# Nanobody substitutions against an archaeal PhoU domain-containing protein

A tyrosine on a helix of the target, an archaeal PhoU domain-containing protein, offers its aromatic ring to the CDR2 of a nanobody (VHH). The surrounding site combines helical surface with a loop near the target's N-terminus. All structures and binding changes here come from computation, and none is confirmed by experiment.

Target sequence: MKSSETEIVLIADEKELKRHISKISKEMPHLNGILRDIEKVVTFSCSIAYDLEKRMREMDEKDEDSALCTRLKLARTLAYNSATSAAAIISLLAEYIKDKSAKVDGDYY

Starting nanobody: QVQLQESGGGLVQAGGSLRLSCAASGSSLSAAAVTWYRQAPGKQREWVATMFLLDKKDYASSVEGRFTLSRDNAKNTVYLQMNSLKPEDTAVYYCNLRKGNSDYWGQGTQVTVSS

Predicted structure:
């Protein structure tokens, strides 16, 4: 299953994230509240990872807070995992919609 | 096994331009932070710029306005466009991919700016 590549694009490229959500929202409008919440999890998790990365980059080497640096690295990893997990929900719904369409005509668009 | 390959370095006159490329195999460059560092002889490695999630971009103050990050997902490549180059930009430029707890480094590409 190639969901990991789709998930990576969704957390890297905001335009692609919004495009996938819009397509699902059009096909499954009853999920709009859930989709909005999922999008927030992706964007907030990426924002947390970004802030942690920036903070770690600004820290001097040989900081006496090496235990803090270790915890910040773990926190960044957890934020990244949260973003990819939320993106996985989007990719599953998008693949379902694509698979339903593909079985009708088989064309790739 | 993640591999990063930098390219695009060379010799250029002050005021000139170069575009560096960081191409990856074995992992997507969109997975986390892709960072450019540089190191001149006898100096500590210096942070230059970071391409981050949702296309967030951050630059060292010494290069902001002159250097621009971009990404080509189809080629799994991040670019550093370097304009208005100065002799102090002379260094070996390294691409770093930070994915989870792992750091991956390229071999570096030499940039030399003559006065």
């Amino acid at each position: 299953m190639k969901s990991s590549e789709t998930e990576i694009v969704l957390i890297a490229d905001e335009k692609e994230l919004k495009r996938h959500i819009s397509k699902i929202s059009k096909e499954m409008p009853h999920l709009n509240g859930i989709l909005r919440d999922i999008e927030k999890v992706v964007t907030f998790s990426c924002s947390i990872a970004y802030d942690l990365e920036k903070r770690m980059r600004e820290m001097d080497e040989k900081d006496e807070d090496s235990a803090l640096c270790t915890r910040l690295k773990l926190a960044r990893t957890l934020a990244y995992n949260s973003a990819t997990s939320a993106a996985a929900i989007i990719s599953l719904l998008a693949e379902y919609i694509k698979d339903k369409s593909a079985k009708v005509d088989g064309d790739y668009y | 096994q993640v591999q990063l390959q930098e390219s695009g370095g060379g010799l250029v006159q002050a005021g000139g331009s170069l575009r560096l490329s960081c191409a990856a195999s074995g992992s997507s460059l969109s997975a986390a932070a892709v960072t450019w560092y540089r190191q001149a002889p006898g100096k500590q490695r210096e942070w230059v710029a970071t391409m981050f999630l949702l296309d967030k971009k951050d630059y060292a103050s010494s290069v902001e306005g002159r250097f621009t990050l971009s990404r080509d997902n189809a080629k799994n490549t991040v670019y550093l466009q370097m304009n208005s180059l100065k002799p102090e930009d002379t260094a070996v430029y390294y691409c770093n991919l930070r994915k989870g707890n792992s750091d991956y480094w390229g071999q570096g590409t030499q940039v030399t700016v003559s006065s």

Numbering runs sequentially along each chain and follows no antibody scheme. Substitutions are always in the binder, and each mutant is made from and compared with the incumbent, the best design so far.

At the start, binder Phe52 and Lys56 rest on that tyrosine, target Tyr50. Binder Leu53 and Leu54 lie against target Ile11 and Cys46, while binder Asp58 and Arg98 form salt bridges with target Arg57 and Glu53, respectively.

## The CDR2 tip and the target loop

L54F is predicted to be neutral, and the incumbent stays. Leu54 packs against target Ile11, Glu14, Thr43 and Cys46, and its backbone hydrogen-bonds to those of Ile11 and Ala12. Phenylalanine keeps the position hydrophobic, but the mutant cannot be placed reliably, so its contacts are unknown.

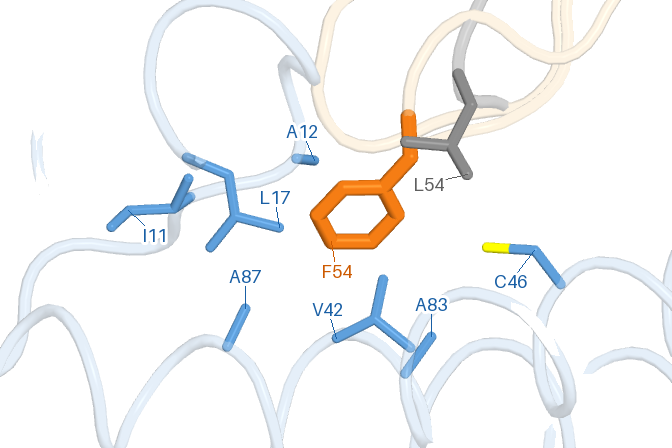
L54F near target Ile11, Ala12 and Cys46, with the old side chain gray, the new one orange and target residues blue. Dashes in these pictures mark polar contacts in a single prediction; the description keeps to bonds found in a majority of the models.

The combination of S30W, A33N, L54V and G100Q is predicted to be deleterious and is dropped. Valine shortens the side chain that reached target Cys46, and asparagine replaces an alanine lying against target Glu53. The other two substitutions add bulk where contact was marginal. With the pose uncertain, the cause remains open.

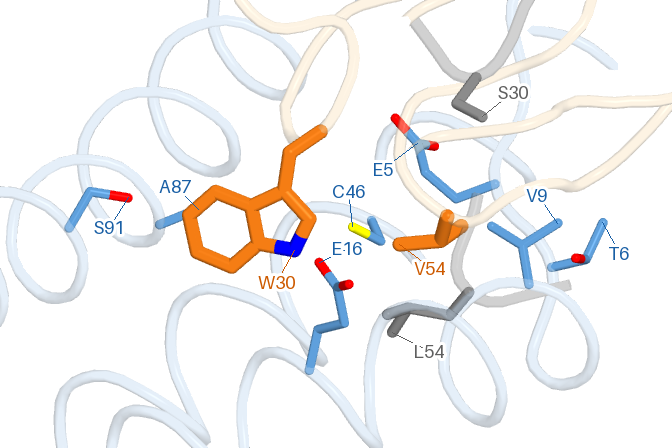
L54V and S30W, shown with target Thr6, Val9, Cys46 and Ala87.

S28L, A33P, L54Y and D55E together are also predicted to be deleterious, leaving the starting design in place. Ser28 touched target Ile8, and Asp55 made a backbone hydrogen bond to target Ala12. Glutamate retains a negative charge that sat close to target Asp13, and proline restricts the CDR1 backbone. Either could hurt, but no dependable pose is available to tell.

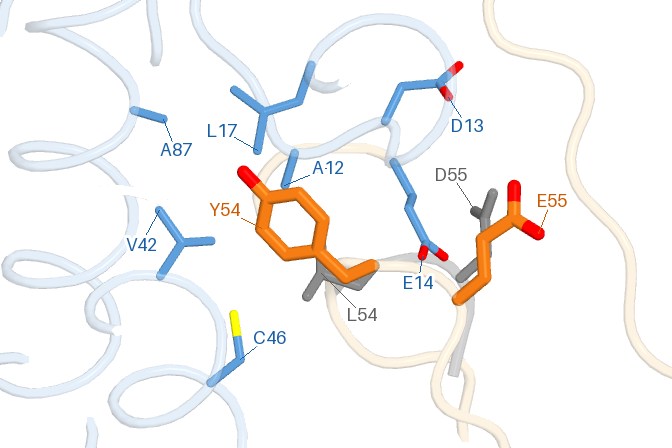
L54Y and D55E, shown with target Ala12, Asp13, Glu14 and Cys46.

## The helical face around target Tyr50

K56R is predicted to be beneficial and becomes the incumbent. Arginine keeps lysine's packing on target Tyr50 and adds a hydrogen bond to target Ser47, plausibly because its guanidinium group offers greater reach and more donors. Elsewhere, binder Ala31 gains contact with target Ile11 and Tyr80, and binder Thr50 hydrogen-bonds to target Arg57.

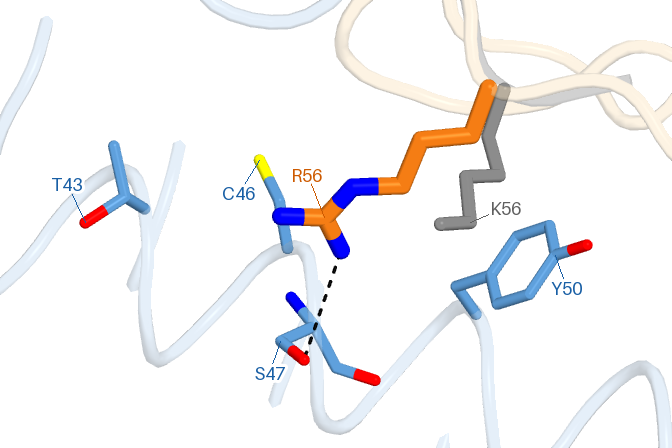
K56R beside target Thr43, Cys46, Ser47 and Tyr50.

For S28H, F52M, L53M and D58I, the predicted effect is beneficial, and all four are carried forward. The pose shifts. His28 meets target Leu10, Met52 exchanges target Glu53 for Tyr80, and Met53 leaves target Ile11 and Cys46 to pack on Tyr80 and Ala83. The backbones of binder Met53 and Ala32 both hydrogen-bond to Tyr80.

Ile58 gives up aspartate's salt bridge with target Arg57 and hydrogen bond to Tyr50, lying instead against Tyr50, Glu53 and Lys54. Binder Ala31 and Ala33 lose their packing. Flexible, nonpolar side chains may suit the two tyrosines, though no substitution can be credited alone.

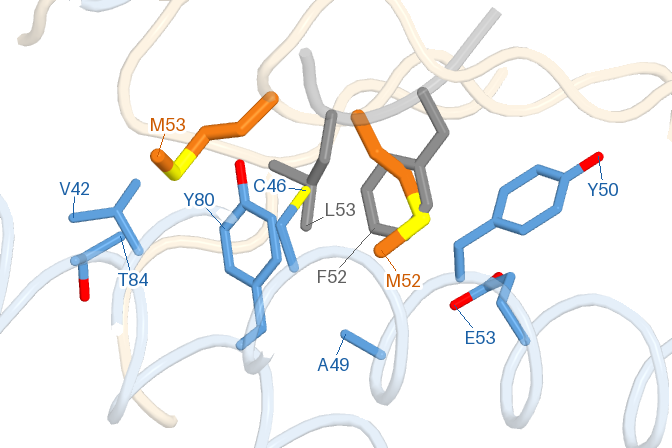
L53M and F52M among target Cys46, Ala49, Tyr50, Glu53 and Tyr80.

## CDR1, CDR2 and the surface near target Tyr80

A mutant carrying S30Y, L54A, R98H and G100I is predicted to be strongly deleterious and is discarded. Alanine removes most of the side chain that lay against target Ile11, Asp13, Glu14, Thr43 and Cys46. Histidine could ease the repulsion between binder Arg98 and target Arg76, but any such relief appears outweighed. The complex is too uncertain to interpret further.

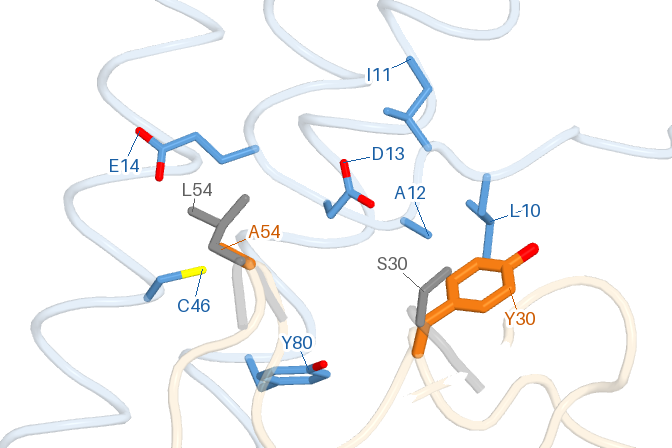
L54A and S30Y, shown with target Leu10, Ile11, Cys46 and Tyr80.

S30G with A31Q is predicted to be beneficial, and the pair joins the incumbent. Ala31 only grazed the target, whereas Gln31 hydrogen-bonds to the backbone of target Ile11 and, through its own backbone, to Tyr80. Gly30 makes little contact, and binder Leu54 loses its packing on Ile11. The glutamine amide is a plausible source of the gain, although glycine may help CDR1 adjust.

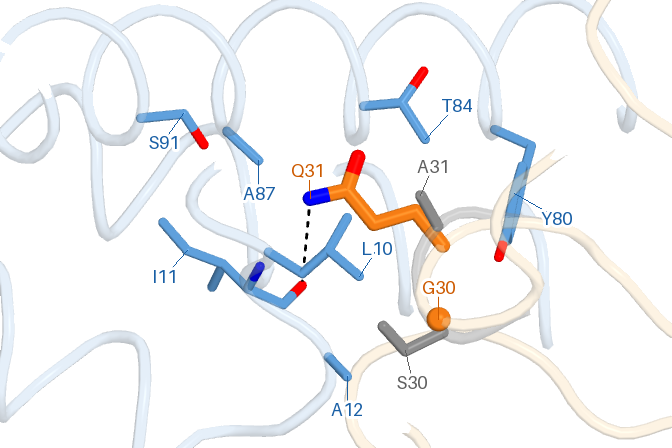
A31Q and S30G near target Leu10, Ile11, Ala12 and Tyr80.

Combining A32V, M53I, L54A and G100Y is predicted to be strongly deleterious, so none is kept. Met53 had packed on target Tyr80, Ala83 and Thr84, a surface that shorter, branched isoleucine may follow less well. Leu54 is again cut back to alanine. Without a trustworthy pose, the contributions cannot be separated.

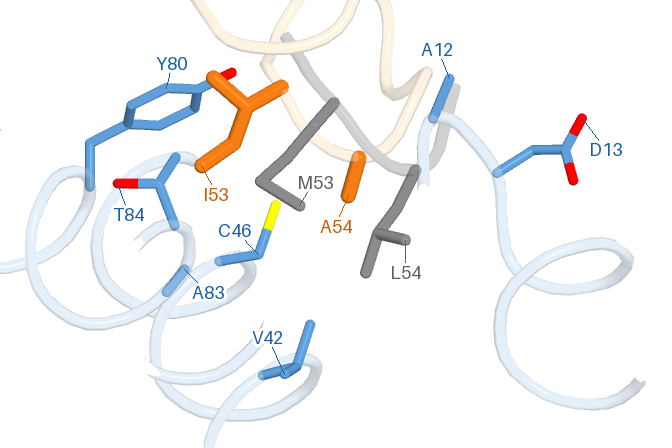
M53I and L54A, laid onto the earlier design's pose, with target Ala12, Cys46, Tyr80 and Thr84.

The prediction for T50I with L54P is strongly deleterious, and the incumbent stands. Binder Thr50 was only lightly touching target Glu53 and Arg57. Proline lacks an amide hydrogen and constrains the chain, which could disrupt the backbone pairing of position 54 with target Ala12. This is an inference, as the binding mode is unresolved.

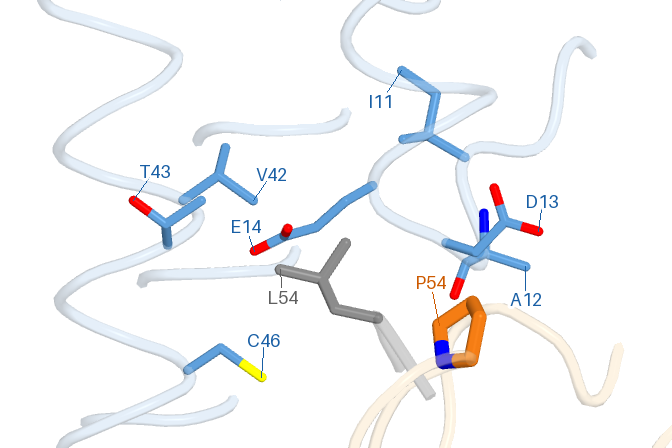
L54P, laid onto the earlier design's pose, with target Ile11, Ala12, Thr43 and Cys46.

## The edges of the interface

L29S and K57I are jointly predicted to be beneficial and are adopted. Position 29 has no stable target contact before or after, and position 57 still only brushes target Tyr50, so direct contacts do not explain the gain.

The differences lie elsewhere. Binder His28 now packs on target Ile8, and Gln31 packs on target Ala12 and hydrogen-bonds to its backbone. Gln31 loses its bond to target Tyr80, Met53 its contact with target Ala83, and binder Arg71 its bond to Ala12. The effect may come indirectly from loop shape.

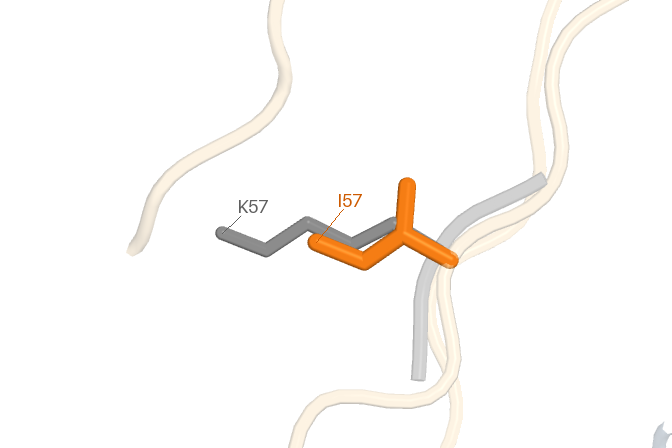
K57I, with no target residue close enough to be drawn.

Together, H28N, D55N, R56S and I57Y are predicted to be strongly deleterious and are not retained. His28 had rested on target Ile8, and serine is probably too short to reproduce the contacts of Arg56 with target Ser47 and Tyr50. Positions 55 and 57 had little contact to lose. No reliable pose emerges to test this reading.

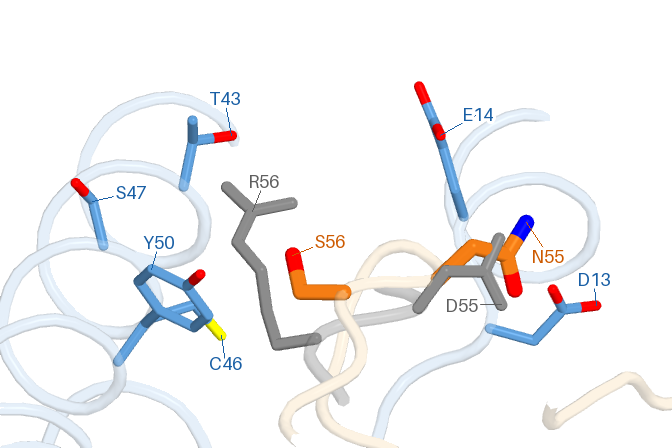
R56S and D55N, shown with target Asp13, Glu14, Ser47 and Tyr50.

S102N, in CDR3, is predicted to be neutral and is not taken up. Neither serine nor asparagine holds a steady contact with the target, consistent with the lack of effect. Binder Met53 loses its packing on target Thr84 at no evident cost.

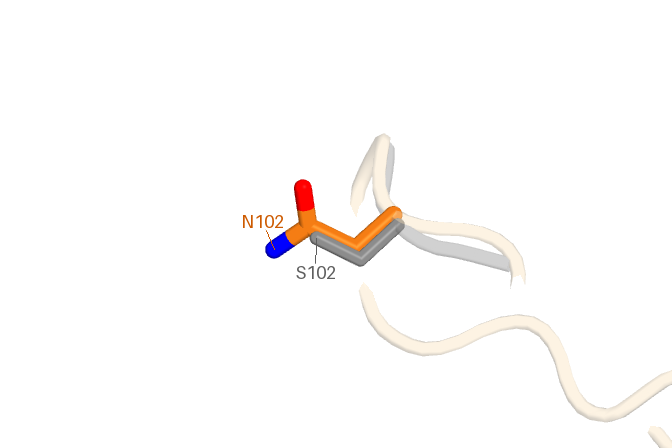
S102N, with no target residue near enough to appear.

## The inner faces of CDR1 and CDR2

M53W with N101Y is predicted to be strongly deleterious, and both are set aside. Trp53 packs on target Cys46, Tyr80, Ala83 and Thr84, and Tyr101 reaches target Thr77. However, the backbone hydrogen bond from position 53 to Tyr80 disappears. Binder Ala32 also loses its backbone pairing with target Leu10, while binder Val34 and Met51 lose target Ile11. The added bulk may pry the binder away from the target loop.

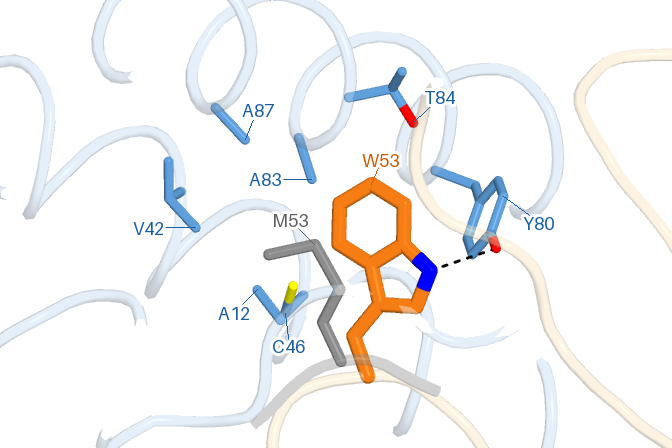
M53W among target Cys46, Tyr80, Ala83, Thr84 and Ala87.

A strongly deleterious effect is predicted for A33D with G100S, and the incumbent is unchanged. Asp33 keeps alanine's contact with target Tyr80 and adds a salt bridge to target Arg76, while Ser100 remains peripheral. Binder Met53 and Asp55 gain some packing, but His28 loses target Ile8 and Gln31 loses target Ala12. The salt bridge may not repay these losses and the cost of partly burying a carboxylate.

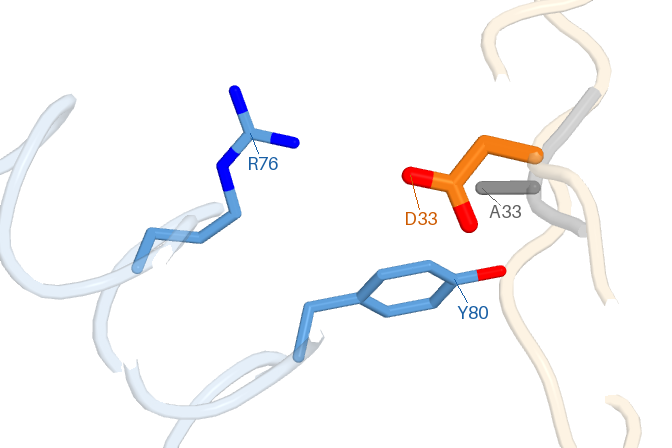
A33D beside target Arg76 and Tyr80.

M51R plus M52Y is predicted to be strongly deleterious and is rejected. Tyr52 keeps methionine's contacts, adds target Tyr50 and hydrogen-bonds to target Glu53. Arg51 trades packing on target Ile11 for a hydrogen bond to the Ala12 backbone. Binder Gln31 regains its bond to target Tyr80 but loses Ala12, and Ala32 no longer pairs with target Leu10. Again, a looser hold on the target loop may outweigh the new polar contacts.

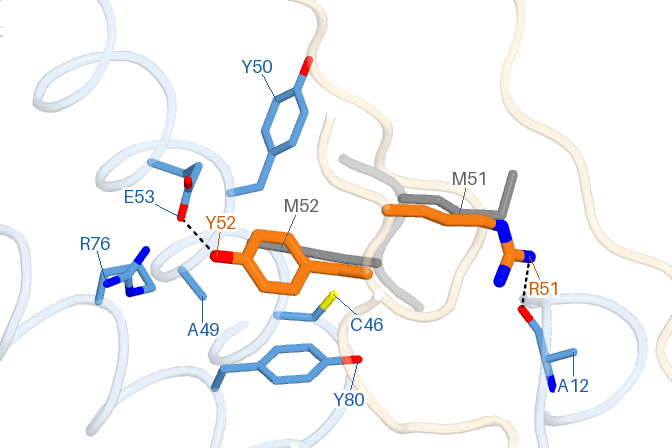
M52Y and M51R near target Ala12, Tyr50, Glu53 and Tyr80.

The mutant with V34Y, M51W, R56L and I57F is predicted to be strongly deleterious and is not kept. Val34 and Met51 both packed on target Ile11, where large rings could cause crowding. Leucine also cannot supply the side-chain hydrogen bond that Arg56 made to target Ser47. The mutant's placement is too doubtful to confirm either explanation.

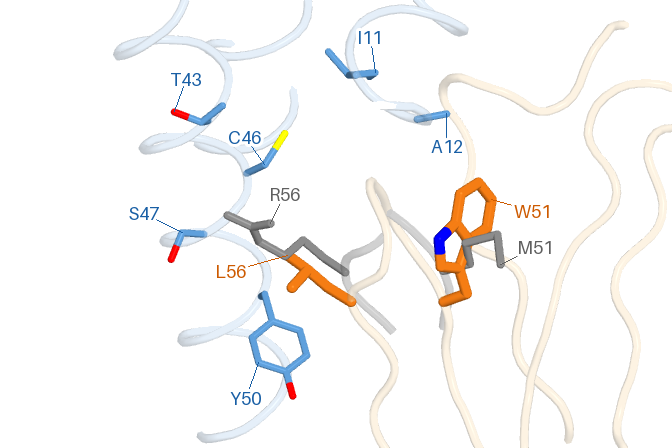
R56L and M51W, shown with target Ile11, Ala12, Ser47 and Tyr50.

## The complete interface

The best design carries S28H, L29S, S30G, A31Q, F52M, L53M, K56R, K57I and D58I. It is predicted to bind far better than the starting nanobody, and its interface is modelled with confidence.

Final nanobody: QVQLQESGGGLVQAGGSLRLSCAASGSHSGQAAVTWYRQAPGKQREWVATMMMLDRIIYASSVEGRFTLSRDNAKNTVYLQMNSLKPEDTAVYYCNLRKGNSDYWGQGTQVTVSS

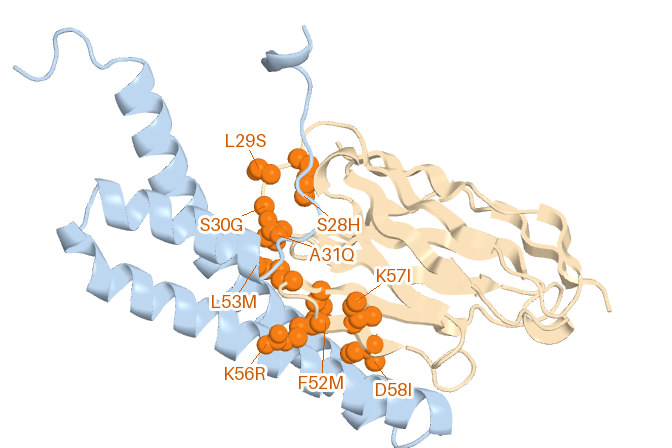
The whole final complex, with the target pale blue, the binder pale orange and side chains that differ from the start as orange spheres.

On the target's helices, the predictions favor flexible, nonpolar packing around Tyr50 and Tyr80, supplied by binder Met52, Met53 and Ile58. They favor arginine at binder position 56, which lies on Tyr50 while donating a hydrogen bond to Ser47. This is the only gain traced to a single substitution.

Along the target loop from Ile8 to Asp13, they favor backbone hydrogen bonds backed by hydrophobic side chains of moderate size. Binder Gln31, Ala32 and Leu54 bond to the loop's backbone, helped by framework Arg71, Asn73 and Asn76. His28 covers target Ile8, and Val34 and Met51 cover target Ile11. Leucine is the best-supported choice at position 54, although phenylalanine is predicted to be neutral.

The predictions argue against alanine, valine, proline or tyrosine at binder position 54, large rings at 34, 51 or 53, charges at 33 or 51, and loss of Arg56, though each is seen only in combination. Above all, they disfavor gaining a salt bridge or extra packing at the expense of the hold on the target loop.